Substitutions in a nanobody modelled against phosphoribosyl-ATP pyrophosphatase

The target is phosphoribosyl-ATP pyrophosphatase from Alphaproteobacteria.

Target sequence: MHSFSLDDLAAIISARAQSTASSSYTKSLLEAGPGRAAKKFGEEAVELVIAAVEGKRPEIVSEAADVLYHLLVLLASRGVTLDEALAELERRTSQSGHEEKAARPGAKSAAR

Starting nanobody, numbered sequentially along the chain: QVQLVETGGGLVQTGGSLRLSCKASGRTFDLVYMGWFRQAPGKERDFVAKIFLPTGKTTYADSVKGRFTISRDNASNMVYLLMNNLKPEDTAVYYCAAVELRIGPDRLFARTEYWGQGTQVTVSS

Modelled complex:
């Protein structure tokens, strides 16, 4: 069963940013500005590092989930989407944009 | 803190249709899923369909795919299950369920389930 994705998490965060009654933590991080979001992300990242060194799988999983949440909140605090980060990774993992251009005889410079 | 009320159950002949409704009330802003389960006599409660409330993405059990449709009315906190081409094996008590996900500084992601009282659907031959 395909269940929960990072896109789903981003959708929850976006919905909670719009709510004043139900999601005070997410909204409070966003309203406090990027500095507070960055501090919380850094704190969770350190906790994940500690959990990883200690080697207890449940703690590693738990702290990794916290890091993913605060990462997306930090990005949202500056209007950056998950898809923008993934697009950058995609760009870096292509074999070469240079090779792709060179391999396209009759390039579509005029059309597209 | 969330109450779920199902309506729309009843008796229907094989091949017929019913629409179930579920109204969520109370503190509904943190709900992330609503959906339907069913329990036939002597059987365990089985998943039927769910909707992910932030995006509207739907998921169905294989046994109902193509025959049942889950939908929502965002304005009213209503979720519906349209059941077409009903068969005797669809006879069960149908329960509305919801999942609340609270996000907080001490316990990130606290999950709570809510259940309605159920509504009987009986499909006769």
């Amino acid at each position: 069963m395909h269940s929960f994705s990072l896109d789903d998490l981003a959708a929850i965060i976006s919905a909670r940013a719009q709510s004043t009654a139900s999601s005070s933590y997410t909204k409070s991080l966003l309203e406090a500005g990027p500095g507070r979001a960055a501090k919380k992300f850094g704190e969770e990242a350190v906790e994940l590092v500690i959990a990883a060194v200690e080697g207890k799988r449940p703690e590693i999983v738990s702290e990794a989930a916290d890091v993913l949440y605060h990462l997306l909140v930090l990005l949202a605090s500056r209007g950056v989407t998950l898809d923008e980060a993934l697009a950058e990774l995609e760009r870096r993992t292509s074999q070469s944009g240079h090779e792709e251009k060179a391999a396209r005889p009759g390039a579509k410079s005029a059309a597209r | 803190q969330v109450q779920l009320v199902e309506t729309g159950g009843g008796l229907v002949q094989t091949g017929g249709s019913l629409r179930l409704s579920c109204k969520a009330s109370g503190r509904t802003f943190d709900l992330v899923y609503m959906g339907w389960f069913r329990q036939a006599p002597g059987k365990e409660r089985d998943f039927v369909a769910k909707i992910f409330l932030p995006t509207g993405k739907t998921t169905y059990a294989d046994s109902v795919k193509g025959r049942f449709t889950i939908s929502r009315d965002n304005a009213s906190n209503m979720v519906y299950l349209l059941m077409n081409n009903l068969k005797p094996e669809d006879t069960a008590v149908y329960y509305c369920a919801a999942v609340e996900l609270r996000i907080g500084p001490d316990r990130l992601f606290a999950r709570t389930e809510y259940w309605g009282q159920g509504t009987q659907v009986t499909v006769s031959s």

Every structure and effect described here is a prediction, and none rests on a binding measurement.

Step 1 makes D30G in CDR1 of the starting nanobody, the initial working design. D30 lies against target R16, forming a salt bridge and a backbone hydrogen bond with it. On this prediction, D30G would make binding weaker. Glycine keeps the hydrogen bond but gives up the packing and the charge pair, which probably explains the loss. D30 stays.

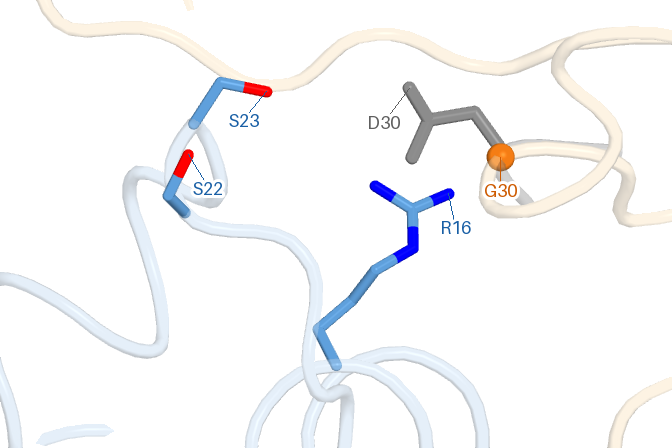
D30G beside target R16, S22 and S23, with the old side chain gray, the new one orange and target residues blue. In every panel, a dashed line is a polar contact in that particular model; some don't hold up in repeat predictions, and the text doesn't count them.

Step 2 tries P105L in CDR3, where proline rests against target Y25. The nanobody is predicted to bind the target far worse, and it no longer has a reliable placement. With no trustworthy contacts to inspect, the cause is uncertain, and P105 stays.

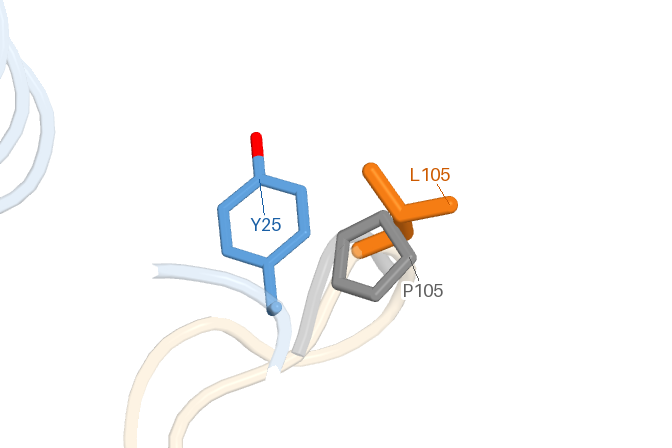
P105L with target Y25.

Step 3 combines T55H in CDR2 with L108Q in CDR3. T55 only grazes target A11, while L108 nestles among target Y25, D66, Y69 and H70. The pair is predicted to be strongly affinity-reducing, leaving no dependable model of the complex. A polar amide may suit this largely aromatic patch poorly, but T55H could also be responsible. Neither is kept.

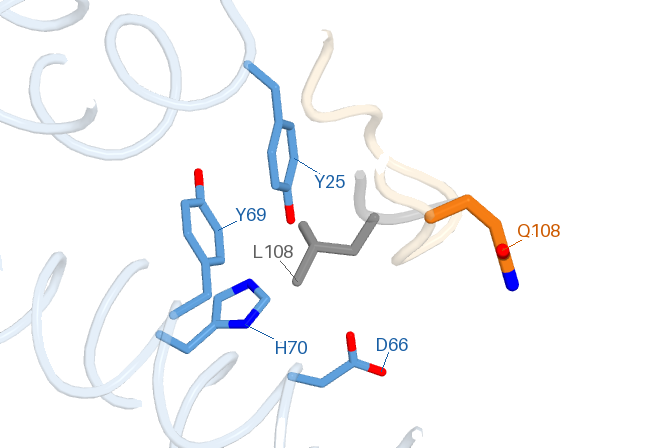
L108Q with target Y25, D66, Y69 and H70.

Step 4 pairs P54Q in CDR2, where proline meets target A11 and I12, with L108A at the aromatic patch. On this prediction, the pair would weaken binding. Q54 preserves the proline's contacts, whereas A108 has no lasting contact and binder F109 loses target L9. Binder Y33 gains a hydrogen bond to target H2, and binder F52 reaches A11. Lost packing at 108 is a plausible cause, though it is not isolated, and both substitutions are dropped.

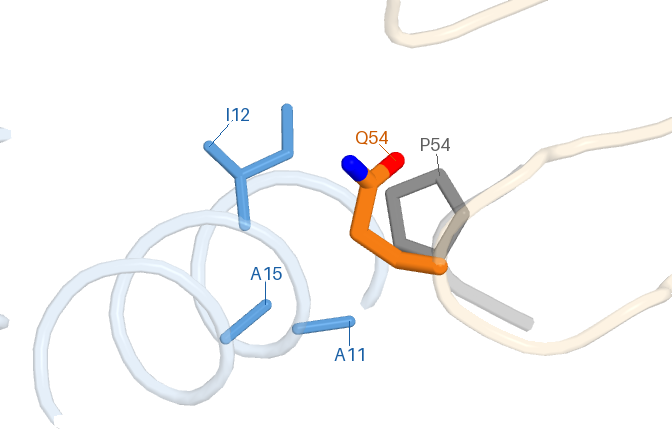
P54Q with target A11, I12 and A15.

Step 5 makes P54A and K57L in CDR2. P54 covers target A11 and I12, and K57 forms a salt bridge with target D8. The resulting nanobody is expected to bind far worse, and its position on the target is unresolved. Alanine offers less nonpolar surface and leucine cannot pair with an acid, so either could contribute. Neither is retained.

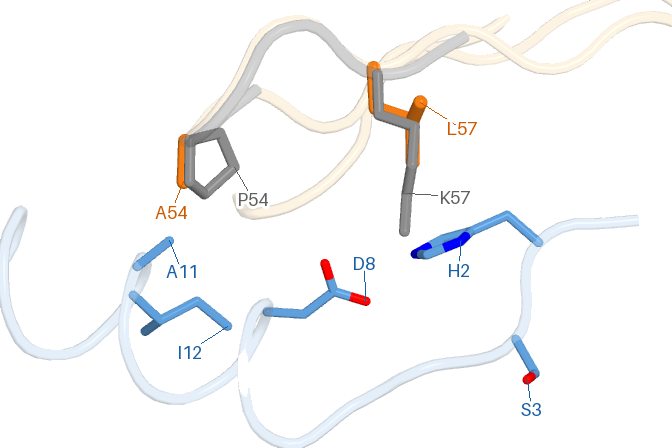
P54A and K57L with target H2, S3, D8, A11 and I12.

Step 6 introduces Y33Q in CDR1 and L108I. Y33 has no persistent target contact, while L108 touches target Y25, D66, Y69 and H70. The combination is computed to be affinity-reducing. Q33 likewise stays clear of the target, and I108 loses Y25, which binder I103 now meets instead. Branching nearer the backbone may fit less well at 108, although an indirect effect of Y33Q is possible. The working design is unchanged.

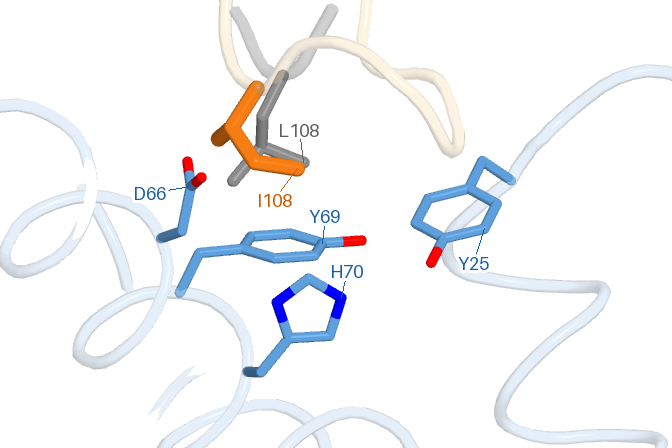
L108I with target Y25, D66, Y69 and H70.

Step 7 makes G104S and L108F in CDR3. G104 brushes target Y25, at the patch that L108 occupies. On this prediction, binding would be much weaker, and no convincing bound arrangement emerges. Phenylalanine may crowd the patch, or serine may disfavor a loop shape that glycine allows. Both are discarded.

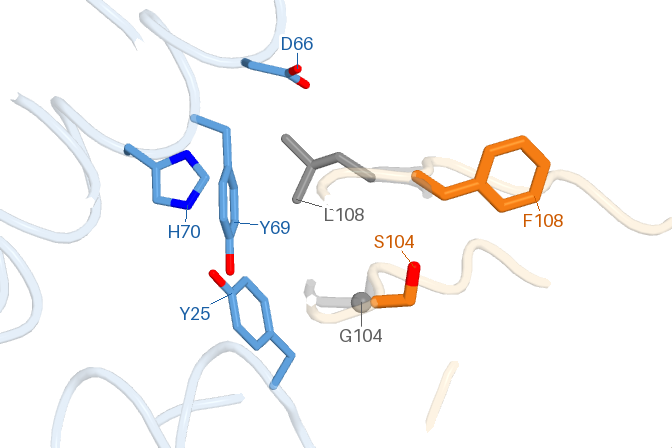
L108F and G104S with target Y25, D66, Y69 and H70.

Step 8 tests L101T in CDR3, where leucine makes a backbone hydrogen bond to target R16. The nanobody is predicted to bind the target better. T101 keeps that bond and binder L108 loses target H70, so the contacts do not explain the gain. L101T enters the working design.

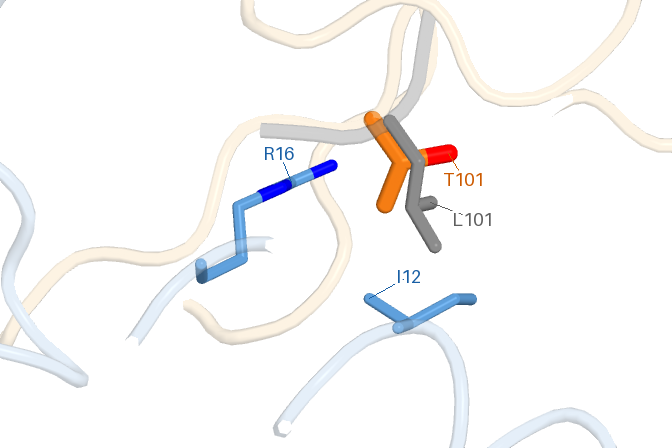
L101T with target I12 and R16.

Step 9 combines F52Y and P54V in CDR2. F52 lies against target D8 and I12, and P54 against target A11 and I12. The pair is predicted to be strongly affinity-reducing, with no secure placement of the nanobody. Both substitutions alter the surface that covers I12 and may spoil a close fit there, but their shares cannot be separated. Neither is kept.

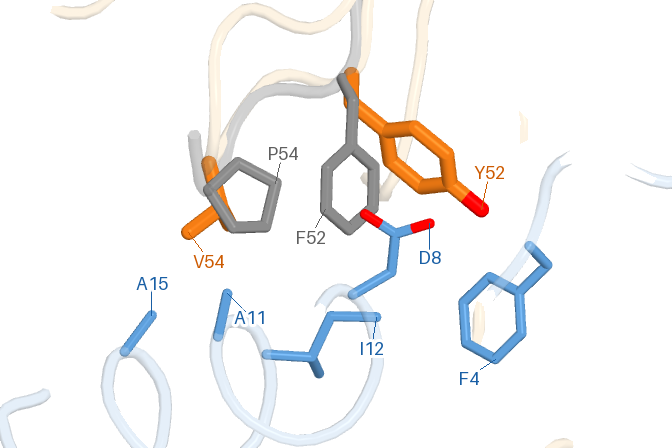
F52Y and P54V with target F4, D8, A11, I12 and A15.

Step 10 makes K57R in CDR2 and R107P in CDR3. K57 pairs with target D8 and hydrogen-bonds to the backbone of target S3, while R107 has no stable contact. On this prediction, the pair would strengthen binding. R57 keeps the salt bridge and trades S3 for packing against target H2. P107 stays off the target, and binder I103 gains contact with R16. The broad guanidinium group may serve D8 and H2 together, or proline may steady CDR3. Both substitutions join the working design.

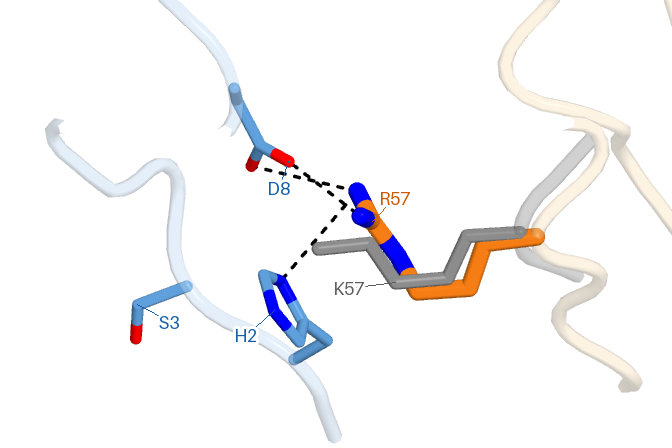
K57R with target H2, S3 and D8.

Step 11 applies L108I alone, at a point where L108 contacts target Y25, D66 and Y69. The nanobody is expected to bind far worse. I108 gains H70 but again loses Y25, which binder I103 picks up, and binder F109 loses Y69. Since the two side chains are isomers, shape appears to matter here beyond hydrophobicity. L108 stays.

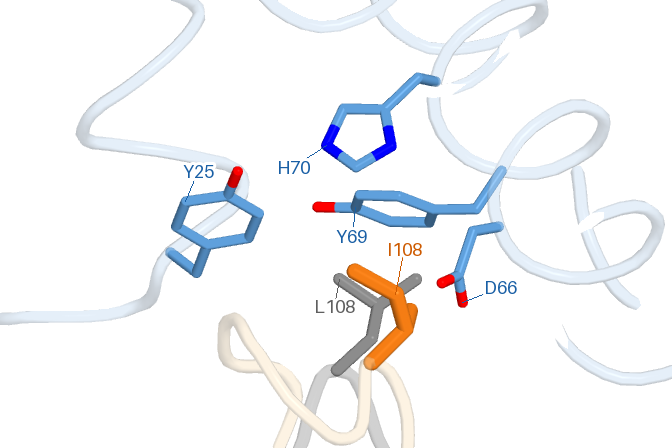
L108I with target Y25, D66, Y69 and H70.

Step 12 pairs F52W with P105V, replacing the ring against target D8 and I12 and the proline against target Y25. The pair is computed to be strongly affinity-reducing, and the complex cannot be modelled with confidence. The indole may be too large for its site, but an effect of valine on CDR3 is also possible. Both are dropped.

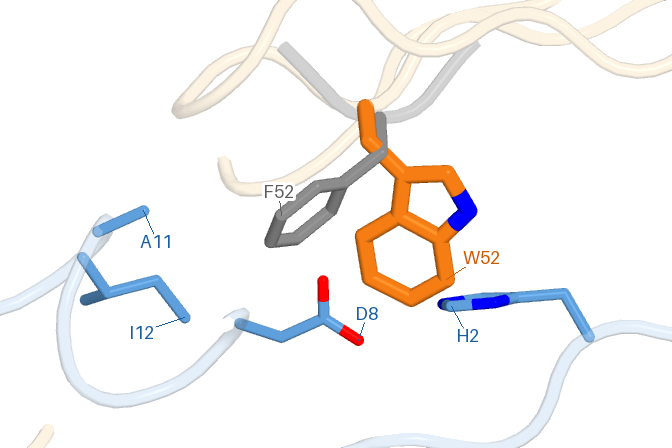
F52W with target H2, D8, A11 and I12.

Step 13 tests F52Y alone, adding a hydroxyl to the ring that meets target D8 and I12. On this prediction, F52Y would make binding much weaker, again without a reliable placement. The site may lack room or a hydrogen-bond partner for the hydroxyl. F52Y could by itself account for step 9, and F52 stays.

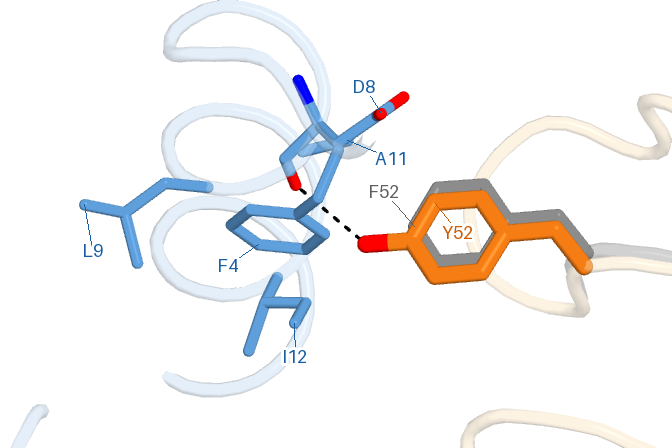
F52Y with target F4, D8, L9, A11 and I12.

Step 14 tries P105F at the proline beside target Y25. The nanobody is predicted to bind about as well as before. F105 makes no lasting contact, but binder I103 reaches Y25 and binder L108 regains H70, which may compensate. Proline is therefore not indispensable in this background, though the contacts do not show why leucine fares so differently in the starting design. P105 is retained.

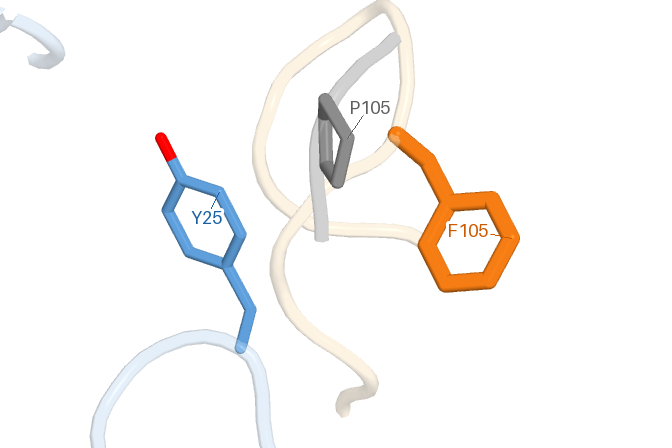
P105F with target Y25.

Step 15 makes D30E and T101L, the latter restoring the original leucine. Both old residues form backbone hydrogen bonds with target R16, and D30 adds packing and a salt bridge. The pair is predicted to be affinity-enhancing. All these interactions persist, while in CDR1 R27 gains a hydrogen bond to target S23 and F29 meets target S24. Binder F109 loses target L9. The longer acid may let CDR1 settle better while still holding R16. Step 8 favors threonine at 101, which points toward D30E, but the background differs and neither substitution is isolated here. Both enter the working design.

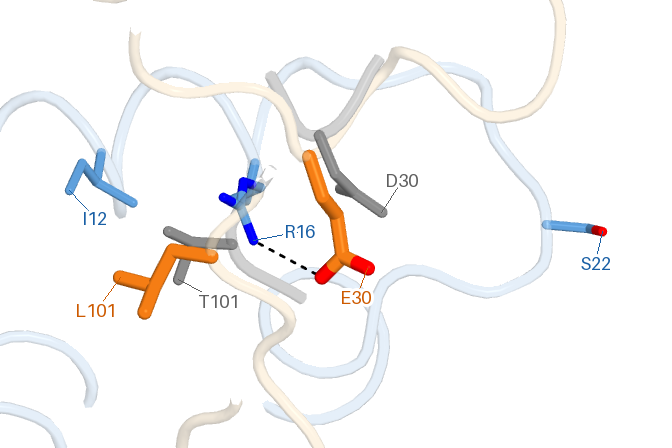
D30E and T101L with target I12, R16 and S22.

Step 16 tests L101I, at the leucine with a backbone hydrogen bond to target R16. On this prediction, L101I would make binding weaker. The bond survives, but binder R27 loses S23 and binder F29 loses S24, suggesting an indirect effect on CDR1. Branching near the backbone is not a sufficient explanation, since threonine shares it and helps in step 8. L101 stays.

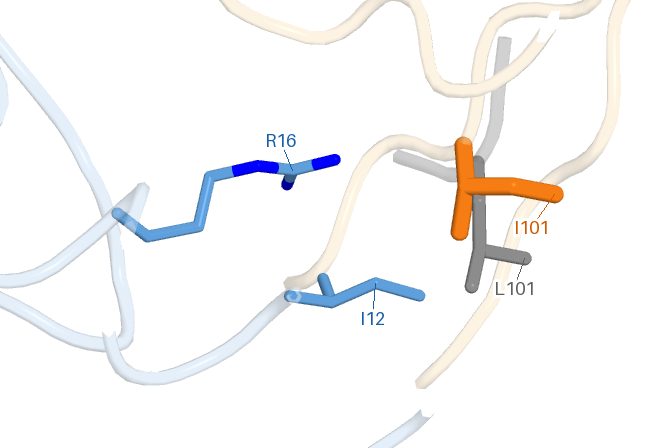
L101I with target I12 and R16.

Step 17 makes P54W and P105Y, replacing the prolines against target A11 and I12 and against target Y25. The nanobody is expected to bind far worse, and its bound position is uncertain. Because 105 tolerates phenylalanine, crowding by W54 is the likelier cause, although this remains an inference. Neither is kept.

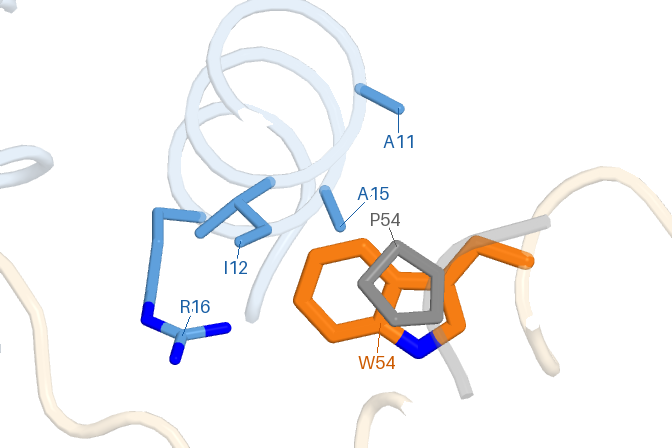
P54W with target A11, I12, A15 and R16.

Step 18 applies L108G, removing the side chain that meets target Y25, D66 and Y69. The substitution is computed to be affinity-reducing. G108 has no sustained contact, binder P107 now touches D66, Y69 and H70, and binder F29 loses S24. This partial replacement by the neighboring proline may be why glycine costs less than isoleucine does in step 11. L108 remains.

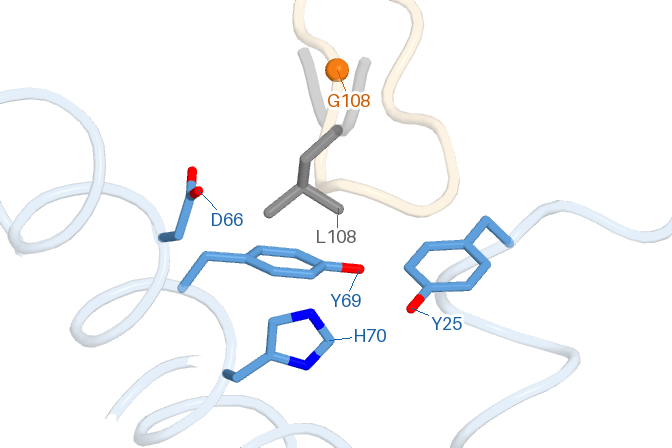
L108G with target Y25, D66, Y69 and H70.

Step 19 combines E30W and F52H. E30 holds target R16 through a salt bridge, packing and a backbone hydrogen bond, and F52 lies against target D8 and I12. On this prediction, the pair would make binding much weaker. W30 keeps the hydrogen bond and packing and reaches S24, but forfeits the salt bridge, while H52 loses I12. Binder F29 shifts from A21 and S24 to R16 and S19, and binder R27 loses S23. Losing the charge pair and the nonpolar contact with I12 could each contribute, and both substitutions are rejected.

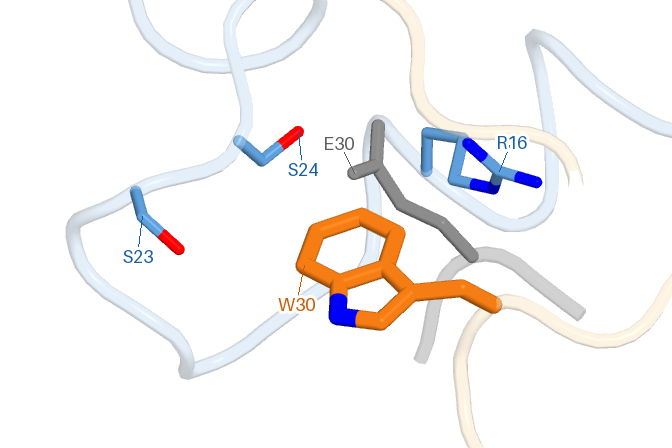
E30W with target R16, S23 and S24.

The best design overall is the working design from step 15, which differs from the start by D30E, K57R and R107P. It is predicted to bind far better than the starting nanobody, with a confidently modelled interface.

Final sequence: QVQLVETGGGLVQTGGSLRLSCKASGRTFELVYMGWFRQAPGKERDFVAKIFLPTGRTTYADSVKGRFTISRDNASNMVYLLMNNLKPEDTAVYYCAAVELRIGPDPLFARTEYWGQGTQVTVSS

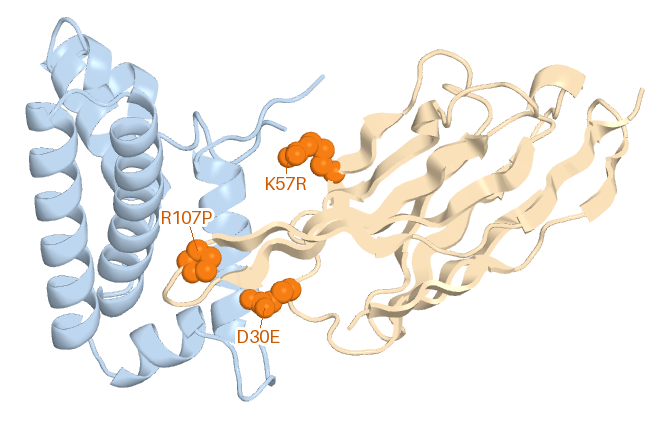
The final complex, with the target pale blue, the nanobody pale orange and the side chains that differ from the start as orange spheres.

Against this target, the predictions favor complementary charges at two sites. An acid at binder position 30 pairs with target R16, and a base at 57 pairs with target D8. The best design uses glutamate and arginine, each introduced alongside another substitution. Position 101 adds a backbone hydrogen bond to R16, with a side-chain preference that seems to depend on its surroundings. Binder R27 and F29 extend the interface over target A21, S23 and S24.

The predictions also favor closely fitted nonpolar side chains. Binder V32, F52 and P54 cover target I12, and every variant that replaces F52 or P54 fares worse, although only F52Y is tested alone. Leucine is preferred at 108 against target Y25, D66 and Y69, supported by binder I103 and F109 at Y69 and P105 at Y25. Proline at 107 accompanies a gain without itself contacting the target in the best design. The changes to avoid are removing either charge pair, adding a hydroxyl at 52, reshaping or removing the leucine side chain at 108, and placing leucine at 105 or isoleucine at 101.